# Nanobody substitutions at the surface of a DUF2288 family protein

## Sequences and site

Target, a DUF2288 family protein from Methylococcales: MSTPQQNNPIELEKINQETAKIKWSELQRFFAAGQAIFIASNLDLICTAQHMAADNNVFLEEAIANNTIHPVTDEQAKEWLANDISTWTVVVKPWLLVQPITPKPD

Starting nanobody (VHH): QVQLQESGGGLVQAGGSLRLSCAASGSISSKYAMGWYRQAPGKEREFVAAIAYFGATKYADSVKGRFTISRDNAKNTVYLQMNSLKPEDTAVYYCAVEDAATDEVLYWGQGTQVTVSS

Predicted complex (target, then binder):
Amino acid sequence: MSTPQQNNPIELEKINQETAKIKWSELQRFFAAGQAIFIASNLDLICTAQHMAADNNVFLEEAIANNTIHPVTDEQAKEWLANDISTWTVVVKPWLLVQPITPKPD
Amino acid sequence: QVQLQESGGGLVQAGGSLRLSCAASGSISSKYAMGWYRQAPGKEREFVAAIAYFGATKYADSVKGRFTISRDNAKNTVYLQMNSLKPEDTAVYYCAVEDAATDEVLYWGQGTQVTVSS
Repeated sequence: MSTPQQNNPIELEKINQETAKIKWSELQRFFAAGQAIFIASNLDLICTAQHMAADNNVFLEEAIANNTIHPVTDEQAKEWLANDISTWTVVVKPWLLVQPITPKPD
Repeated sequence: QVQLQESGGGLVQAGGSLRLSCAASGSISSKYAMGWYRQAPGKEREFVAAIAYFGATKYADSVKGRFTISRDNAKNTVYLQMNSLKPEDTAVYYCAVEDAATDEVLYWGQGTQVTVSS
């Protein structure tokens, strides 16, 4: 099994400060290591990261049960790569939280 | 200090099924995985299966397709559904909590005996 890449406070702060788009194609090493965690569009990414960092298991268990948080699936990863999808990302070691960017109706 | 309590072991005929359970004494951090190892008499303890907090699974080659690991985070419990059991599966099965980043086992259960008769 591949060794997870260690994240440090500077990289976390950098990703948090740059909550701009990161293409899914640039995140393949995290997906391959099983570290990419899908966050559904109905969740606030930063609030979710805060809950996860605090081990708020009540929040996390509800999100897992309603399928709004789960590992990025092989099907999602394939689709996102084929469509050149960008994501919003946040690191909560050892996890990389990813939220795909999709068009929204007004 | 996490304590792990296994249950569900026993005697079963070859080809049969068993379901093991492992309950943890408290909430398990999302940075941990839970899993199963086994040790037959005279052999080293070997990996069987693990499941990450968010659901990713791993299996030893010898059990793929026959064993399924699952979890109920609300109960802090992990399960191992063991189908198509063989005499070679006879062992003491140990529940484990692992650090998801390093794969280091942090806590072990007491073990439950599984015996598969021919």

The site combined a hydrophobic patch (target I37, M52, L60, I64, I69, P71, P94 and W95) with a polar edge (target D55, N57 and E61). Numbering is sequential along each chain, without an antibody scheme. All structures and outcomes are model predictions, and none was tested experimentally.

Each variant was built on and compared with the best design so far, called the parent sequence. Its substitutions were carried forward only where stated.

## CDR1 and the polar edge

The first variant was S27A/S29F/S30G. Binder S27 grazed target N57, S29 hydrogen-bonded to target D55, and S30 made backbone hydrogen bonds to target D55 and W95. The variant was flagged as probably binding far more loosely than the parent sequence. It could not be placed reliably, perhaps because removing three hydroxyls left CDR1 poorly matched to the polar edge.

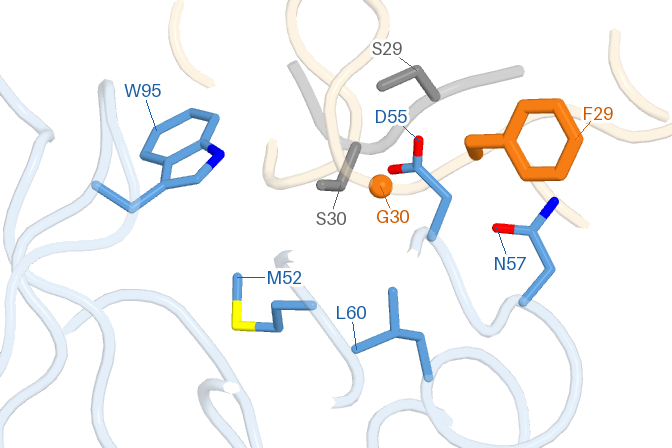
S30G and S29F near target M52, D55, N57, L60 and W95, with old side chains gray, new ones orange and target residues blue. Here and below, any dashes link polar atoms that lie close in one sampled model; the description keeps to bonds found in a majority of the models.

I28V/S30G shortened binder I28, which only brushed target N57, and again removed the S30 side chain. The pair was predicted to make binding much weaker, and its placement was uncertain. Glycine can still form backbone hydrogen bonds, but its flexibility may have unsettled the loop.

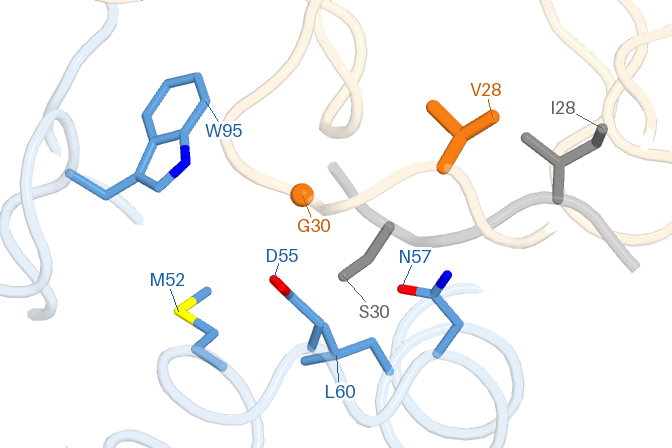
S30G and I28V near target M52, D55, N57, L60 and W95.

## CDR2 and its neighbouring loops

In Y53P/D103N, binder Y53 had hydrogen-bonded to target N57 and lain against L60 and I64, while binder D103 had no lasting contact. Once these substitutions were made, the modelled interaction was severely undermined. No dependable pose emerged. Proline offers neither the reach nor the hydroxyl of tyrosine, making it the likelier cause.

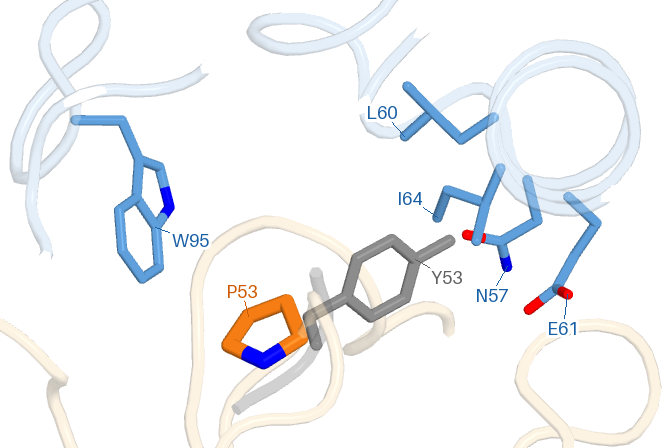
Y53P near target N57, L60, E61, I64 and W95.

S27H/F54A/A101F changed a central residue and two peripheral ones. Binder F54 nestled among target I37, M52, I64, I69, P71 and W95, whereas S27 and A101 skimmed target N57 and P94, respectively. The variant was predicted to be far inferior to the parent sequence as a binder. Its position was unresolved, but alanine would probably leave the hydrophobic pocket largely empty.

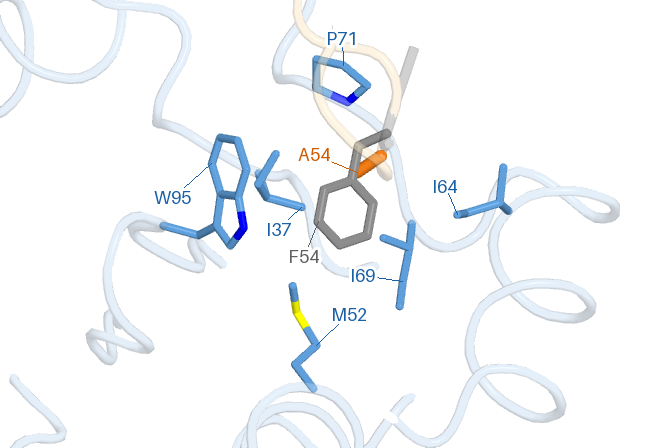
F54A among target I37, M52, I64, I69, P71 and W95.

I28F/S29D/S30R replaced the isoleucine beside target N57 and both serines bonded to target D55. Its affinity was estimated to be far below that of the parent sequence. The model found no clear arrangement. Aspartate at binder position 29 could repel target D55, and the two larger side chains may have crowded the loop.

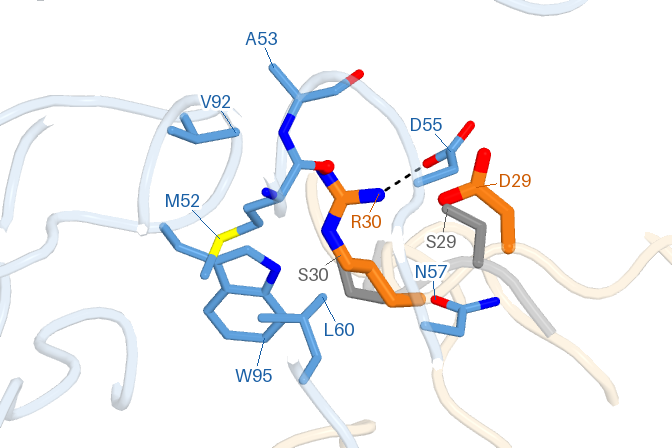
S30R and S29D near target M52, D55, N57, L60 and W95.

K31L/Y53T altered binder K31, in marginal contact with target P94 and W95, and the tyrosine spanning target N57, L60 and I64. It was flagged as a probably much looser binder, with no trustworthy pose. Threonine retains a hydroxyl but is likely too short to cover the same helical surface.

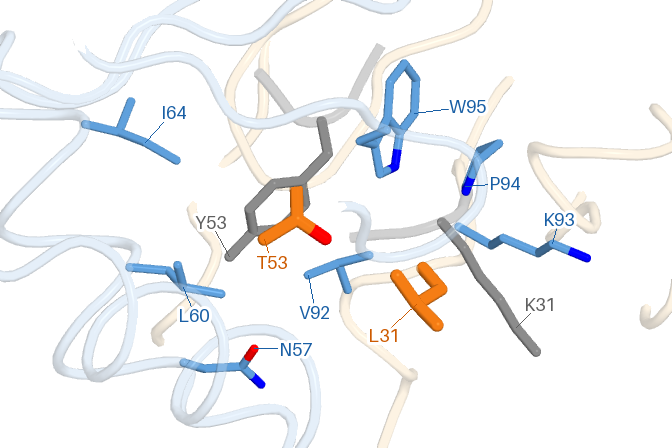
K31L and Y53T near target N57, L60, I64, P94 and W95.

F54D/A56P/K58Q changed the phenylalanine in the pocket, binder A56, which grazed target P71, and binder K58, which had no steady partner. These substitutions made predicted binding much weaker and left the pose undetermined. Burying a carboxylate among nonpolar side chains is costly, and proline may also have distorted CDR2.

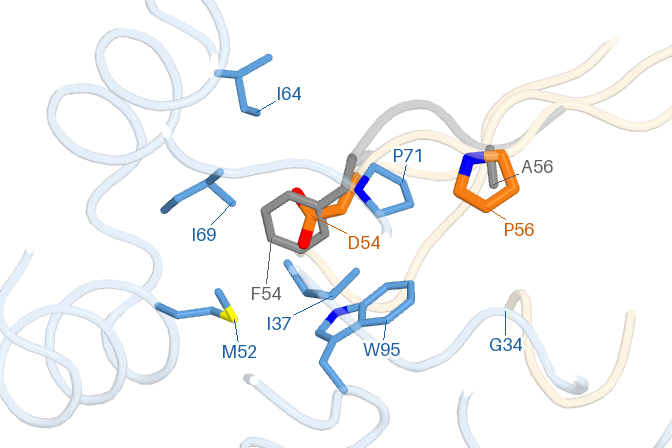
F54D and A56P, laid onto the earlier design's pose, near target I37, M52, I64, I69, P71 and W95.

## The surfaces flanking target W95

S30Y/A52M/Y53I replaced the serine bonded to target D55 and W95, the alanine resting against that tryptophan, and the tyrosine on the target helix. With these changes, the computed interaction was weakened, though less drastically than in the preceding variants. The new contacts could not be assigned. Extra bulk around target W95 and loss of the binder's Y53 were both plausible causes.

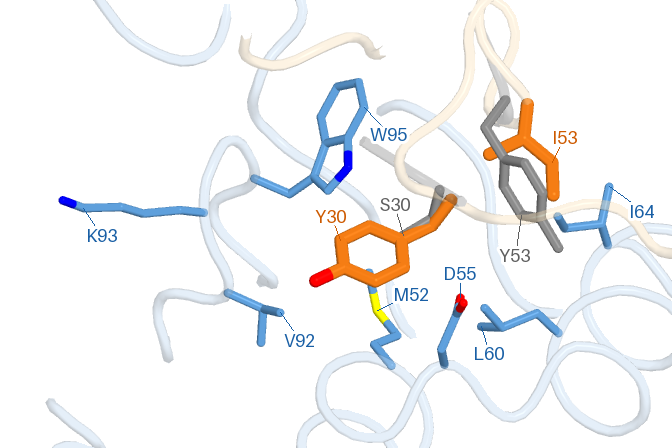
S30Y and Y53I near target M52, D55, L60, I64 and W95.

In S30N/T57P, binder S30 had engaged target D55 and W95 through backbone hydrogen bonds, and binder T57 had no persistent contact. The pair was predicted to make the binder superior to the parent sequence. N30 kept the backbone bonds and added hydrogen bonds to target D55, W95 and the M52 backbone. Its amide, both donor and acceptor, probably suited these polar groups. Binder P57 stayed clear of the target, although an effect on loop shape could not be excluded. This variant became the parent sequence.

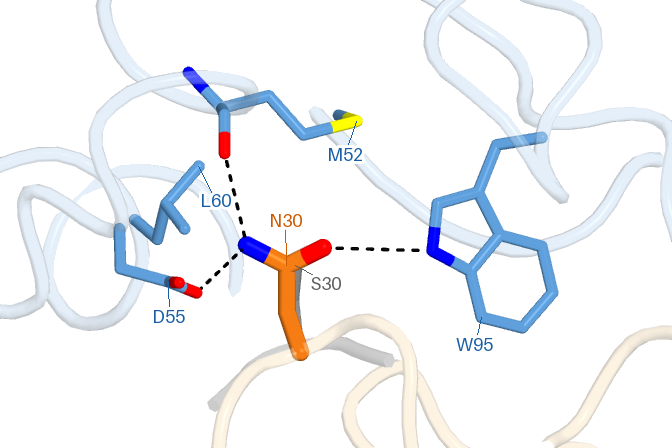
S30N near target M52, D55, L60 and W95.

S29A/Y53N removed the binder hydroxyl bonded to target D55 and the tyrosine, which now bonded to target N57 and E61 while covering L60 and I64. Affinity was estimated to be far lower than that of the parent sequence, and no reliable complex was obtained. Alanine has no side-chain donor, and asparagine probably could not replace the ring's nonpolar surface.

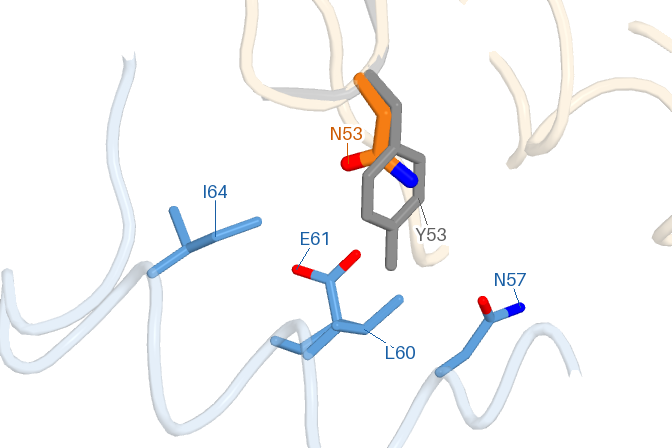
Y53N, laid onto the earlier design's pose, near target N57, L60, E61 and I64.

N30Q/F54I/A100L changed all three CDRs. Binder N30 bonded to target M52, D55 and W95, F54 occupied the pocket, and A100 leaned on target W95. The variant was flagged as probably binding more tightly than the parent sequence.

Q30 kept hydrogen bonds to target W95 and the M52 backbone, and its backbone bond to D55. It gave up N30's other bonds but added packing against target M52 and L60. I54 contacted target I37, I64, I69 and W95, no longer reaching M52 or P71, and L100 covered target P94 as well as W95. Elsewhere, binder S27 gained a hydrogen bond to target N57 and Y53 settled against that residue, while framework N73 lost a bond to target E61. Added nonpolar contact may explain the gain, but no single substitution could be credited. All three were carried into the new parent sequence.

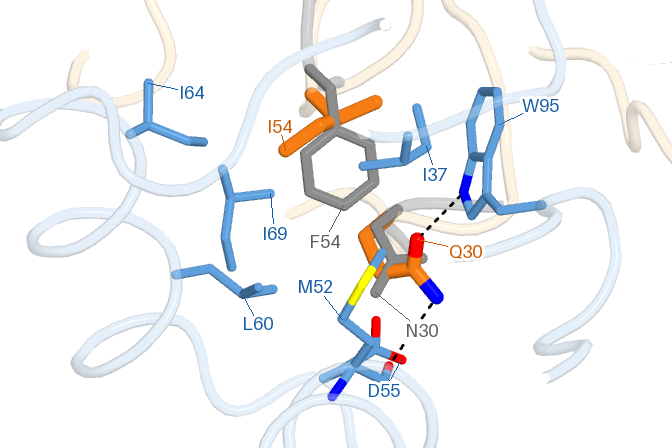
F54I and N30Q among target I37, M52, D55, L60, I64, I69 and W95.

K31L/A101V concerned the rim, where binder K31 lightly touched target D55, K93, P94 and W95, and A101 brushed target P94. It was predicted to make binding much weaker, with no well-defined pose. Such slight contacts did not explain so large a loss.

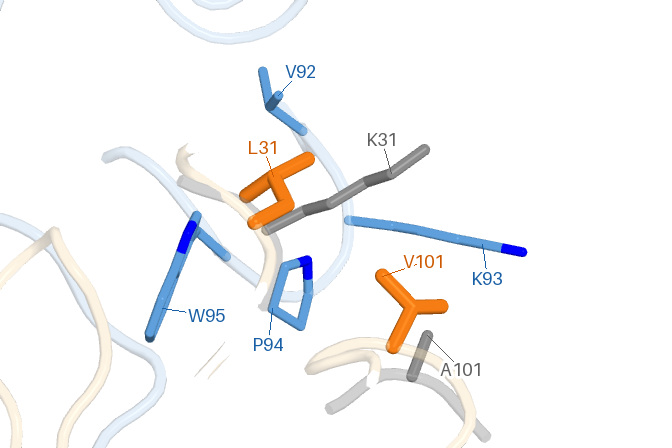
K31L and A101V, laid onto the earlier design's pose, near target V92, K93, P94 and W95.

## Target D55 and the margins of the hydrophobic patch

S29K/A56I replaced the serine bonded to target D55 and an alanine that now lay against target W95. Once both were introduced, the predicted interaction was greatly undermined. K29 touched target D55 without a hydrogen bond, and I56 contacted target P71 instead of W95. Binder A101 gained contact with target K93, but S27 lost its bond to target N57 and Y53 its packing there. The larger side chains may have shifted the binder off the polar edge.

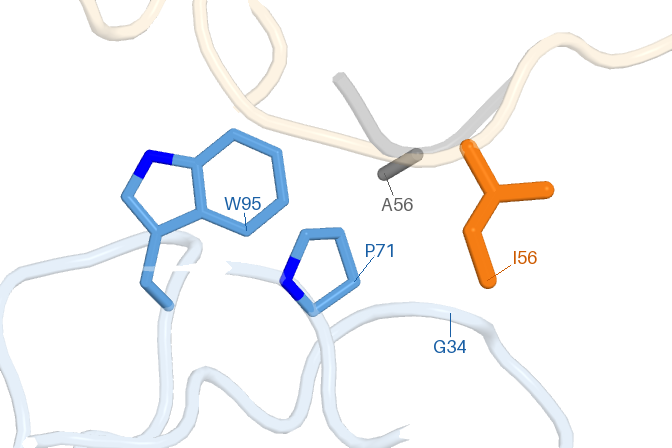
A56I near target G34, P71 and W95.

S29R/A52W enlarged the same serine and binder A52, which abutted target W95. The variant was computed to be a far poorer binder than the parent sequence. R29 formed a salt bridge with target D55, W52 met target P94 and W95, and binder A56 reached target G34. However, binder Q30 left target M52 and bonded to N57, which lost its bond with binder S27. The new contacts apparently did not repay this rearrangement of CDR1.

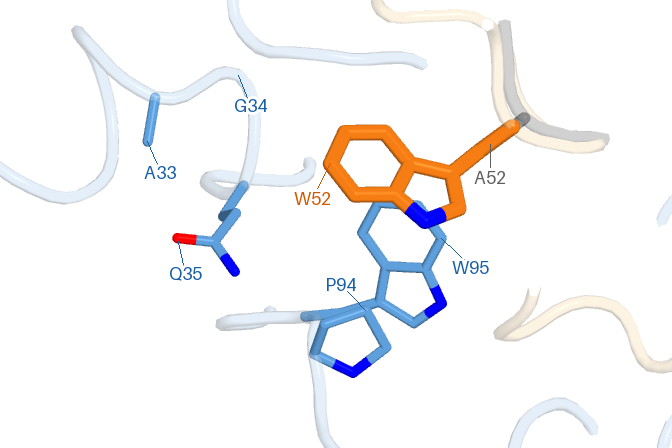
A52W near target A33, G34, Q35, P94 and W95.

Q30N/A52G/L100A shortened three binder residues that touched target W95, of which Q30 also engaged target M52, D55 and L60, and L100 target P94. Estimated affinity fell far below that of the parent sequence. N30 remained well hydrogen-bonded, but G52 scarcely reached target W95 and A100 retained only P94. Binder I54 exchanged target W95 for M52 and H70, K31 gained target P94, and the bond from S27 to target N57 disappeared. Because N30 had served well earlier, uncovering the tryptophan seemed the likelier cause.

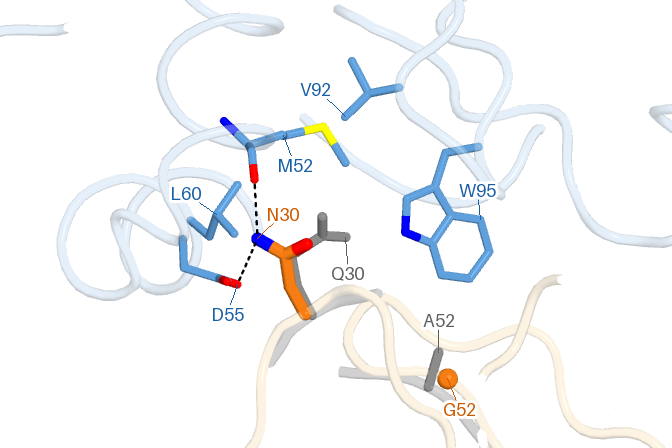
Q30N and A52G near target M52, D55, L60, V92 and W95.

S29Q/L100A changed the serine bonded to target D55 and the leucine over target P94 and W95. It was flagged as probably far looser than the parent sequence. Q29 only grazed target D55, and A100 lost target W95. Binder Q30 again abandoned target M52, moving against D55 and bonding to N57, while binder S27 lost its bond. The resemblance to S29R/A52W suggested that a long residue at position 29 could displace its neighbour.

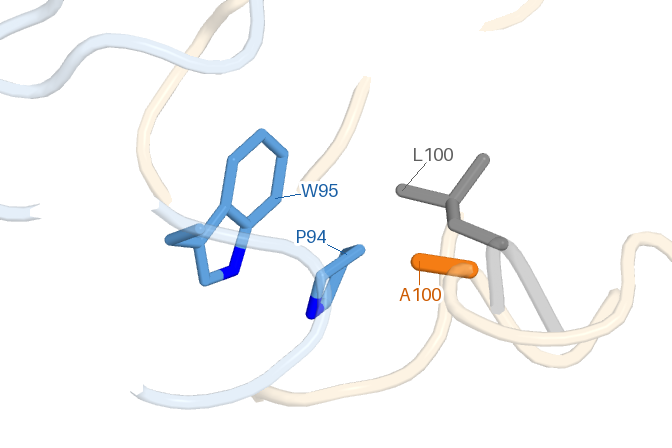
L100A near target P94 and W95.

S29N/G55W replaced that serine and binder G55, which had only slight contact with target P71. The pair made modelled binding much weaker, and the binder could not be positioned with confidence. Asparagine may have missed the serine's bonding geometry, or tryptophan may not have fitted the CDR2 turn.

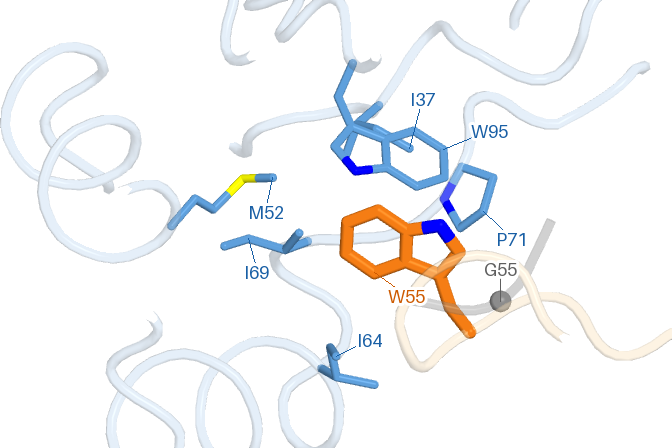
G55W near target I37, M52, I64, I69, P71 and W95.

## The interface as a whole

The best design carried S30Q/F54I/T57P/A100L relative to the start and was predicted to bind far better, although its modelled interface was only moderately confident.

Final sequence: QVQLQESGGGLVQAGGSLRLSCAASGSISQKYAMGWYRQAPGKEREFVAAIAYIGAPKYADSVKGRFTISRDNAKNTVYLQMNSLKPEDTAVYYCAVEDLATDEVLYWGQGTQVTVSS

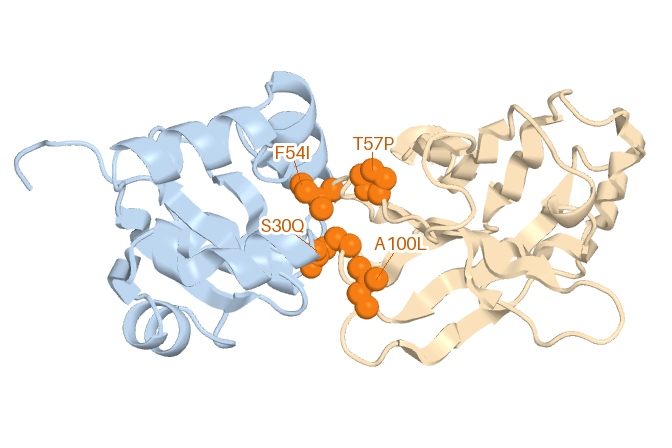
The final complex, with the target pale blue, the binder pale orange and side chains that differ from the start shown as orange spheres.

The predictions favored nonpolar cover around target W95, supplied by alanines at binder positions 52 and 56, leucine at 100, and a sizeable hydrophobic residue at 54. Isoleucine there also reached target I37, I64 and I69. At the polar edge, they favored serines at 27 and 29 to bond with target N57 and D55, and an amide at 30, with glutamine able to combine hydrogen bonding and packing against target M52 and L60. Tyrosine at 53 suited the target helix, lying along N57, L60 and I64 and bonding to E61.

The predictions disfavored every variant that replaced binder S29, K31 or Y53, put alanine or aspartate at 54, changed the size of A52, or shortened L100. Each substitution was tested alongside others, so these preferences remain inferences. Overall, the models favored keeping target W95 covered and the CDR1 hydrogen bonds in place over adding bulk or charge.